Interviewer: The target is the bacterial protein FlgN: MFQQETKIPSNMNEILAQELDSFKAVLQFSEKIVDQIDSLPISVLHKMVGMRQQWIDQIQKLEKMRGELAEQKMDENGKKMVQNISELAHKLVKIDDQIYAALRKRKNQYVKQHADLISARRNNKMTDGYSRVMDIIQE

The starting minibinder is: EEEEREELERRLEELRRRFEALEDLLDDDDDDDEEVIRRELEAIDVALEYAEVYSKFLIFIIKRIARYEEDQ

Structure prediction before any mutation:
Amino acid sequence: MFQQETKIPSNMNEILAQELDSFKAVLQFSEKIVDQIDSLPISVLHKMVGMRQQWIDQIQKLEKMRGELAEQKMDENGKKMVQNISELAHKLVKIDDQIYAALRKRKNQYVKQHADLISARRNNKMTDGYSRVMDIIQE
Amino acid sequence: EEEEREELERRLEELRRRFEALEDLLDDDDDDDEEVIRRELEAIDVALEYAEVYSKFLIFIIKRIARYEEDQ
Repeated sequence: MFQQETKIPSNMNEILAQELDSFKAVLQFSEKIVDQIDSLPISVLHKMVGMRQQWIDQIQKLEKMRGELAEQKMDENGKKMVQNISELAHKLVKIDDQIYAALRKRKNQYVKQHADLISARRNNKMTDGYSRVMDIIQE
Repeated sequence: EEEEREELERRLEELRRRFEALEDLLDDDDDDDEEVIRRELEAIDVALEYAEVYSKFLIFIIKRIARYEEDQ
């Protein structure tokens, strides 16, 4: 399980430790998304997006709590954790770029696949509806 | 910065609504091919927007960390 039940943090080092753990968990999960994004059904990809939301929600909460304690000075351990969090956040940005690019590629392949099916059915009954949807999606 | 955070939070909340609406629809096996195609394209679009918004959220956090370290 990516999120564990944790005590509400009461000082800067506890907040940083929980935030660091959350970044590690979502990074590992996002790497699995990248590895599987070409092979998983769209319904499963949809669920994996939802699972990432719980770690992002936790990170948002911890960032707000850290801001409320901004007057506390960090010791050397806290400064090191902040550096690690920054490194993980940068890695996550790069992984999200990979996810975005792969999803765009998969969308393009899906649209091409279904454009052929839409063209085959255009002679009968569904062309006008599909044509409008395809125009909206591709803009 | 506070305006940027609020905008990202608004986008995440809208995406959560779209995500939940799609989750119910993606479980429906009785839909015809046109409806299945439309729902799956929407699911890909939601995933794309999540990736974009997450990236912007992460960049926002990186900027806040840099500003905080500067003030220490």

Designer: All structures and mutation effects here are inferred by computation, not measured.

Interviewer: Judge the binder with aspartate in place of Phe19, tyrosine in place of Leu22 and lysine in place of Leu58: does binding drop?

Designer: Yes, it is predicted to drop. In the first helix, Asp19 hydrogen-bonds to target His46 but loses the ring's packing, while Tyr22 still touches that histidine. In the second, Lys58 leaves target Phe23 and Val93, pairing with Asp96 but approaching positive Arg52. Charging two hydrophobic contacts is probably costly.

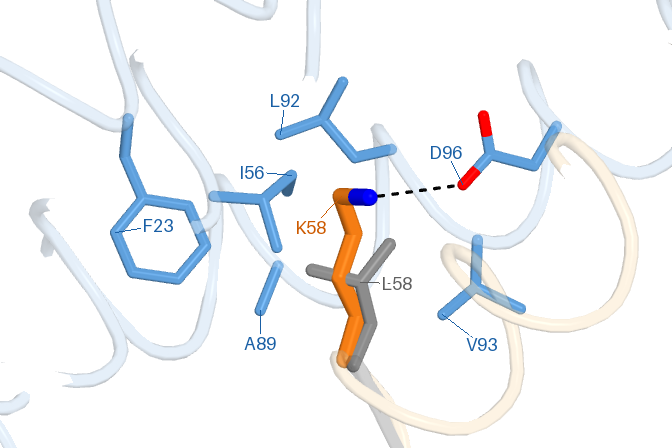
Lysine in place of Leu58 near target Phe23, Leu92 and Asp96, with the old side chain gray, the new orange and target residues blue. Dashes in these pictures mark polar contacts in a single prediction; some don't hold up in repeat predictions, and the text doesn't count them.

Interviewer: In which direction do asparagine in place of Phe19, lysine in place of Tyr54 and valine in place of Ile61 push binding?

Designer: Sharply downward, in the prediction. No reliable bound arrangement emerges. The original residues covered target His46, Arg52, Ile56 and Phe23, and disturbing so much at once may be excessive.

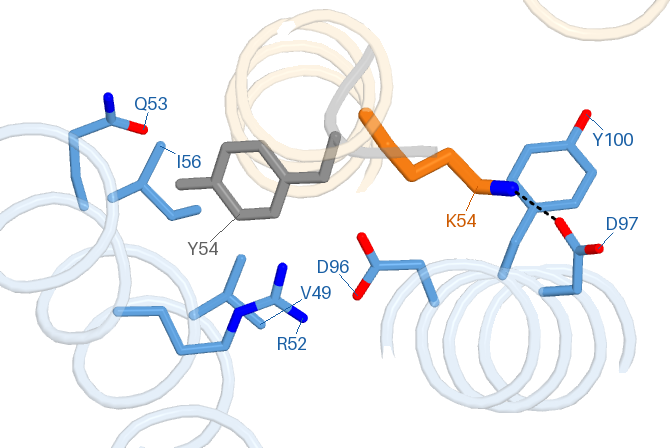
Lysine in place of Tyr54, with target Arg52, Gln53 and Ile56.

Interviewer: Up, down or flat: leucine in place of Asp45, tyrosine in place of Phe57 and histidine in place of Arg64?

Designer: Flat, as modelled, though the binder shifts. Salt bridges to target Lys107 and Glu63 become packing and a hydrogen bond, respectively. Tyr57 trades target Ile59 and Gln60 for Trp55. The replacements seem to compensate.

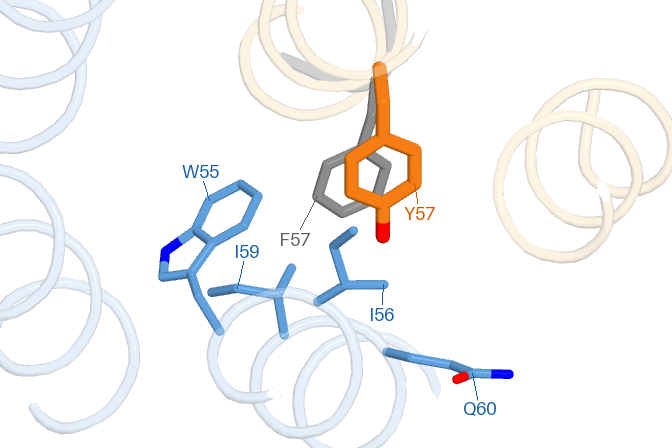
Tyrosine in place of Phe57, with target Trp55, Ile56 and Ile59.

Interviewer: Lysine in place of Arg16 and alanine in place of Glu40: good idea or bad?

Designer: Neither; predicted binding holds steady. Lys16 lies against target Val49 and Gln53 instead of pairing with Asp57. Ala40 still touches target Tyr110, without glutamate's hydrogen bond. Neither polar link looks essential.

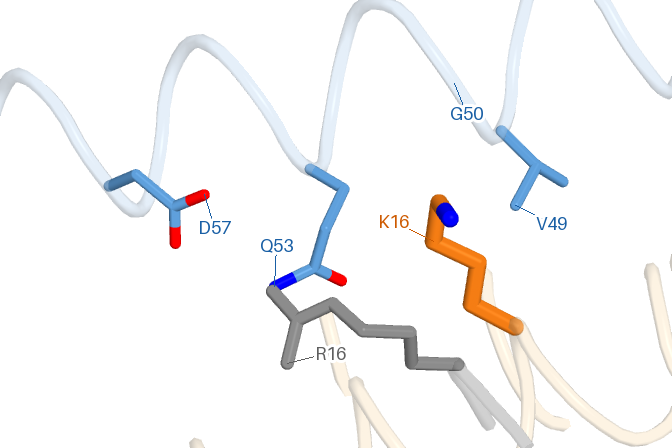
Lysine in place of Arg16, with target Val49, Gln53 and Asp57.

Interviewer: Does binding fall with tryptophan in place of Tyr54, phenylalanine in place of Ser55 and isoleucine in place of Tyr68?

Designer: No, it is expected to stay level. Trp54 reaches target Val26 and Trp55, and Phe55 meets Val93. Ile68 touches target Val82, which binder Ile65 releases. Hydrogen bonds from both tyrosines disappear, perhaps offsetting the added packing.

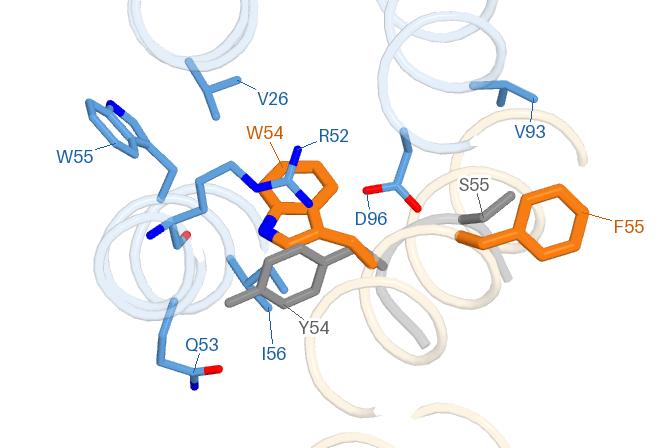
Tryptophan in place of Tyr54 and phenylalanine in place of Ser55, with target Val26, Trp55 and Val93.

Interviewer: Which way does binding go with tyrosine in place of Glu40, glycine in place of Ala47 and leucine in place of Ile61?

Designer: Far downward, by the prediction. Tyr40 stays against target Ile42 and Tyr110, but Gly47 loses Leu103, and Leu61 moves from Phe23 and Glu63 to Trp55 and Ile59. Glycine may also loosen the second helix.

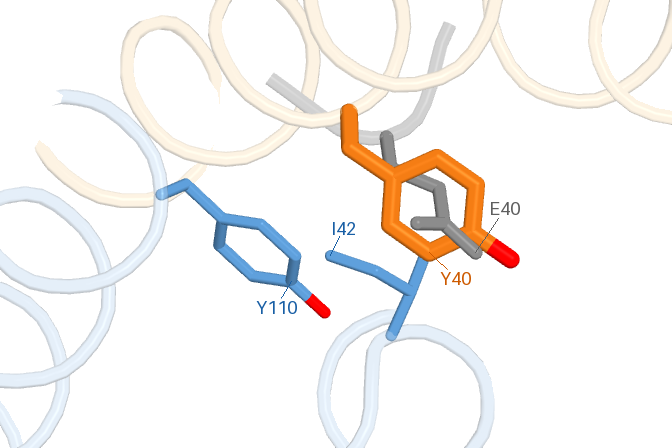
Tyrosine in place of Glu40, with target Ile42 and Tyr110.

Interviewer: Up, down or flat: lysine in place of Leu12, alanine in place of Glu40 and alanine in place of Leu58?

Designer: Up, in the model, so this mutant becomes the parent. Leu12 hardly reached the target, whereas Lys12 forms a salt bridge with its Asp57 and a hydrogen bond with Gln60. Ala40 keeps target Ile42 and Tyr110, Ala58 largely withdraws from its hydrophobic patch, and binder Asp27 now pairs with target Lys47. The lysine is a plausible contributor, but nothing isolates it.

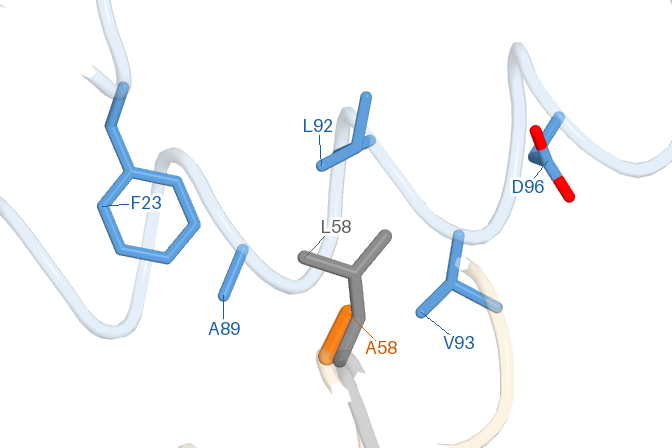
Alanine in place of Leu58, with target Phe23, Leu92 and Val93.

Interviewer: Good idea or bad: phenylalanine in place of Leu22, tyrosine in place of Asp33 and leucine in place of Ala47?

Designer: Bad; predicted binding plunges, leaving no trustworthy complex. The original residues touched target His46, Leu117 and Leu103, respectively. Every replacement is larger, so crowding is possible.

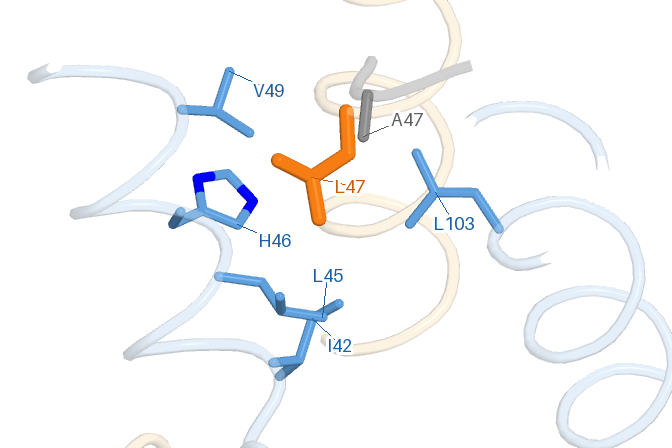
Leucine in place of Ala47, with target Leu45, Val49 and Leu103.

Interviewer: Judge alanine in place of Glu34 with lysine in place of Ala47: does binding drop?

Designer: Yes, steeply in the prediction, which settles on no convincing placement. Alanine cannot reproduce Glu34's hydrogen bond to target His114 or salt bridge to Arg121. Lysine brings length and charge where a methyl group met target Leu103. Either could be responsible.

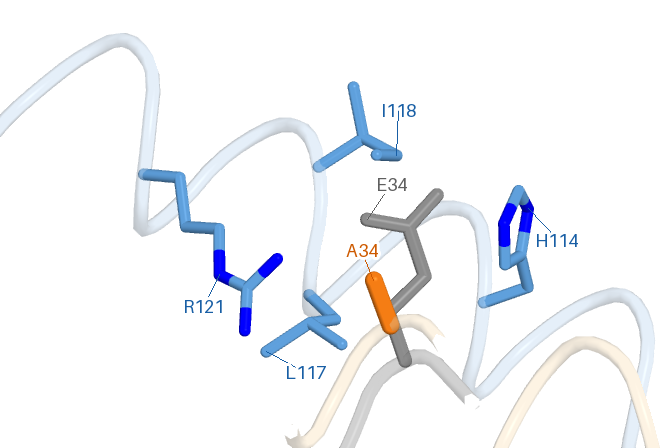
Alanine in place of Glu34, overlaid on the parent's pose, with target His114 and Arg121.

Interviewer: Where do proline in place of Ala40 and phenylalanine in place of Tyr68 push binding?

Designer: Downward, as computed. Pro40 retains target Ile42 and Tyr110, and Phe68 retains Met74. However, binder Asp32 loses target Arg121, and Glu34 loses His114. Proline may distort the helix leading from those acids.

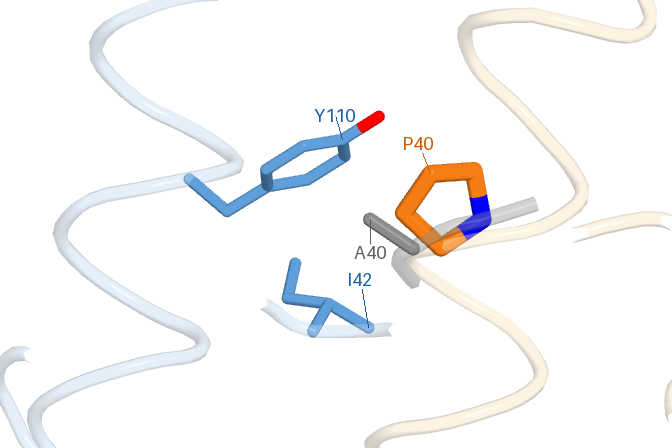
Proline in place of Ala40, with target Ile42 and Tyr110.

Interviewer: Up, down or flat: aspartate in place of Glu23 and lysine in place of Leu26?

Designer: Predicted flat. Position 23 only grazes the target either way. Lys26 leaves target Ser43 and His46, and salt bridges from binder Asp27 and Asp32 vanish. Binder Leu25 settles onto target Ile42 and His46, possibly compensating.

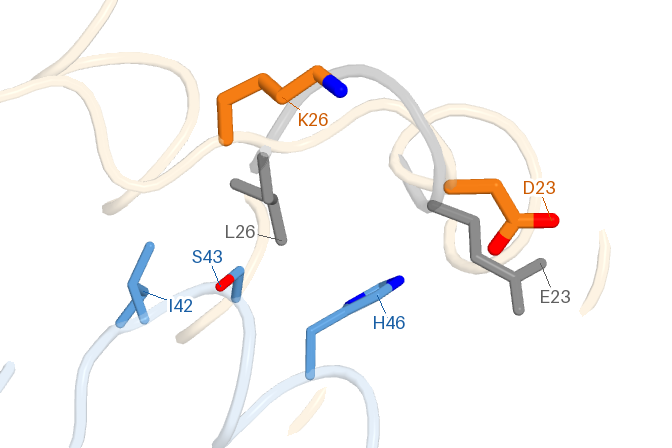
Lysine in place of Leu26 and aspartate in place of Glu23, with target Ser43 and His46.

Interviewer: Glutamate in place of Asp33 and asparagine in place of Tyr54: good idea or bad?

Designer: Good; predicted affinity rises, and both mutations enter the parent. Glu33 still touches target Leu117. Asn54 gives up target Arg52, keeps Ile56 and hydrogen-bonds to Gln53, while binder Ser55 gains a backbone hydrogen bond with target Asp96. A compact, neutral residue may fit this partly polar site better, though the credit is shared.

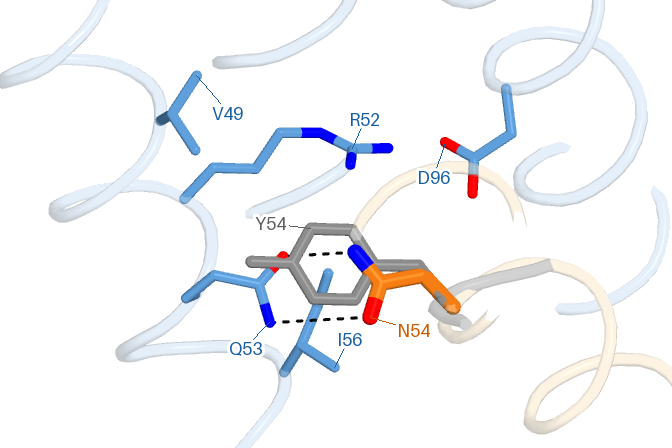
Asparagine in place of Tyr54, with target Arg52, Gln53 and Ile56.

Interviewer: Does binding drop with aspartate in place of Arg5, lysine in place of Glu34 and aspartate in place of Gln72?

Designer: Yes, modelled binding weakens. Positions 5 and 72, near the binder's ends, had little contact to lose. Lys34 forfeits target Leu117 and Arg121 and merely brushes His114. Reversing the charge beside an arginine is the likeliest cause.

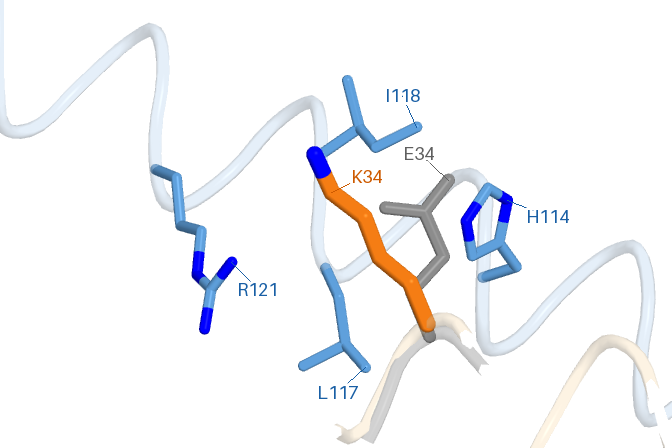
Lysine in place of Glu34, with target His114, Leu117 and Arg121.

Interviewer: In which direction do alanine in place of Lys12 and serine in place of Glu33 move binding?

Designer: Steeply downward, the model suggests. Ala12 touches target Ile56 but loses the bonds to Asp57 and Gln60, and Ser33 scarcely reaches Leu117. The binder shifts, perhaps because grips on two distant sites loosen together.

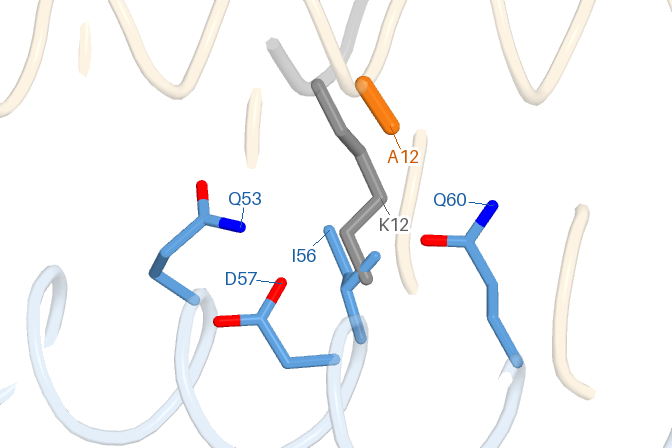
Alanine in place of Lys12, with target Ile56, Asp57 and Gln60.

Interviewer: Up, down or flat: leucine in place of Phe19, methionine in place of Asp32 and methionine in place of Phe57?

Designer: Far down, as predicted. Leu19 keeps target His46 but loses Val49 and Gly50. Met57 exchanges target Ile59 and Glu63 for Ile56. Met32 abandons target Arg121, although binder Asp31 takes over, so the missing rings may matter more.

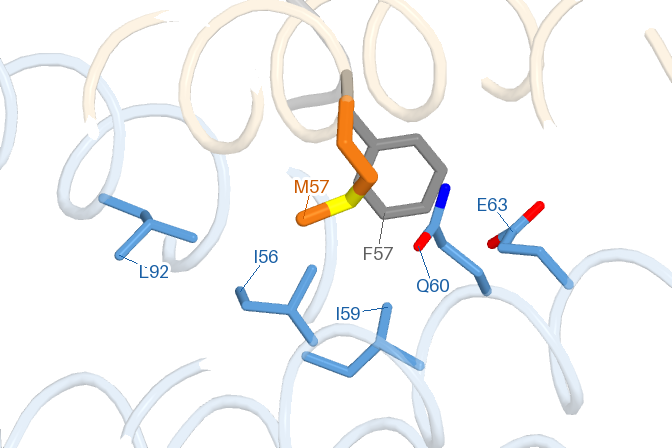
Methionine in place of Phe57, with target Ile56, Ile59 and Glu63.

Interviewer: Good idea or bad: isoleucine in place of Leu41 and lysine in place of Ser55?

Designer: Neither; expected binding stays put, as does the parent. Ile41 adds target Val111 to Tyr110. Lys55 swaps the hydrogen bond with target Asp96 for Val93 contact and a salt bridge to Asp97. The contacts don't explain the lack of gain.

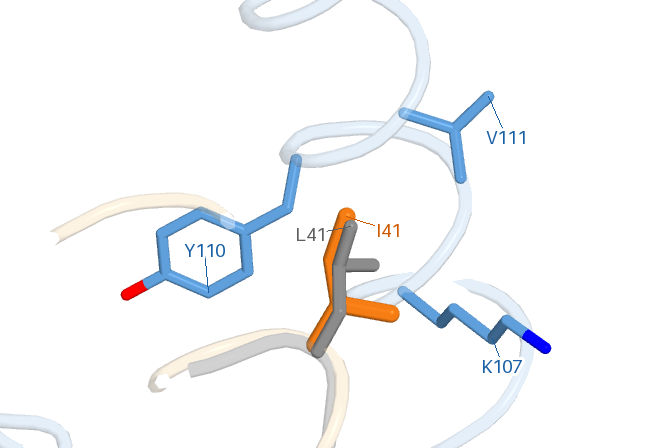
Isoleucine in place of Leu41, with target Tyr110 and Val111.

Interviewer: Which design comes out best?

Designer: The one carrying Lys12, Glu33, Ala40, Asn54 and Ala58. It is predicted to bind far better than the start, with a confidently modelled interface: EEEEREELERRKEELRRRFEALEDLLDDDDDDEEEVIRRALEAIDVALEYAEVNSKFAIFIIKRIARYEEDQ

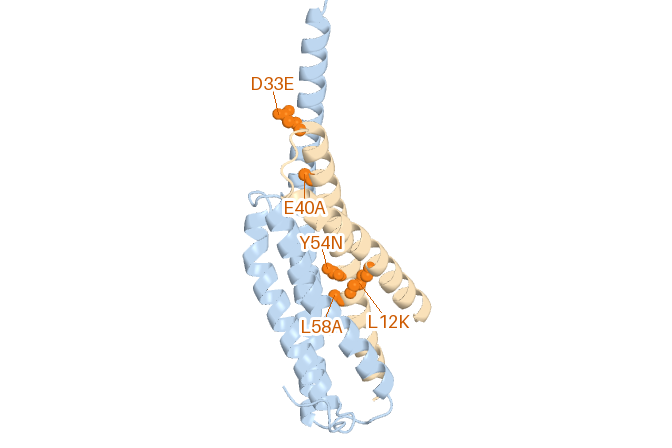
The final complex, with the target pale blue, the binder pale orange and changed side chains as orange spheres.

Interviewer: What does FlgN want from a binder?

Designer: The predictions favor a hydrophobic middle with matched charges around it. Binder Phe19 covers target His46 and Val49; Ile44, Ala47 and Leu48 gather around target Leu103; and Phe57 and Ile61 meet target Ile59 and Phe23. Lysine at binder position 12 suits target Asp57, and acids at 32 and 34 suit target Arg121. The favored design also has alanine at 40 and 58 and asparagine at 54.

Mutants fare worse when they replace Phe19, Glu34, Ala47 or Ile61, or put proline at 40 or lysine at 58, so those are changes to avoid. Since mutations always come in groups, each single-position preference remains an inference.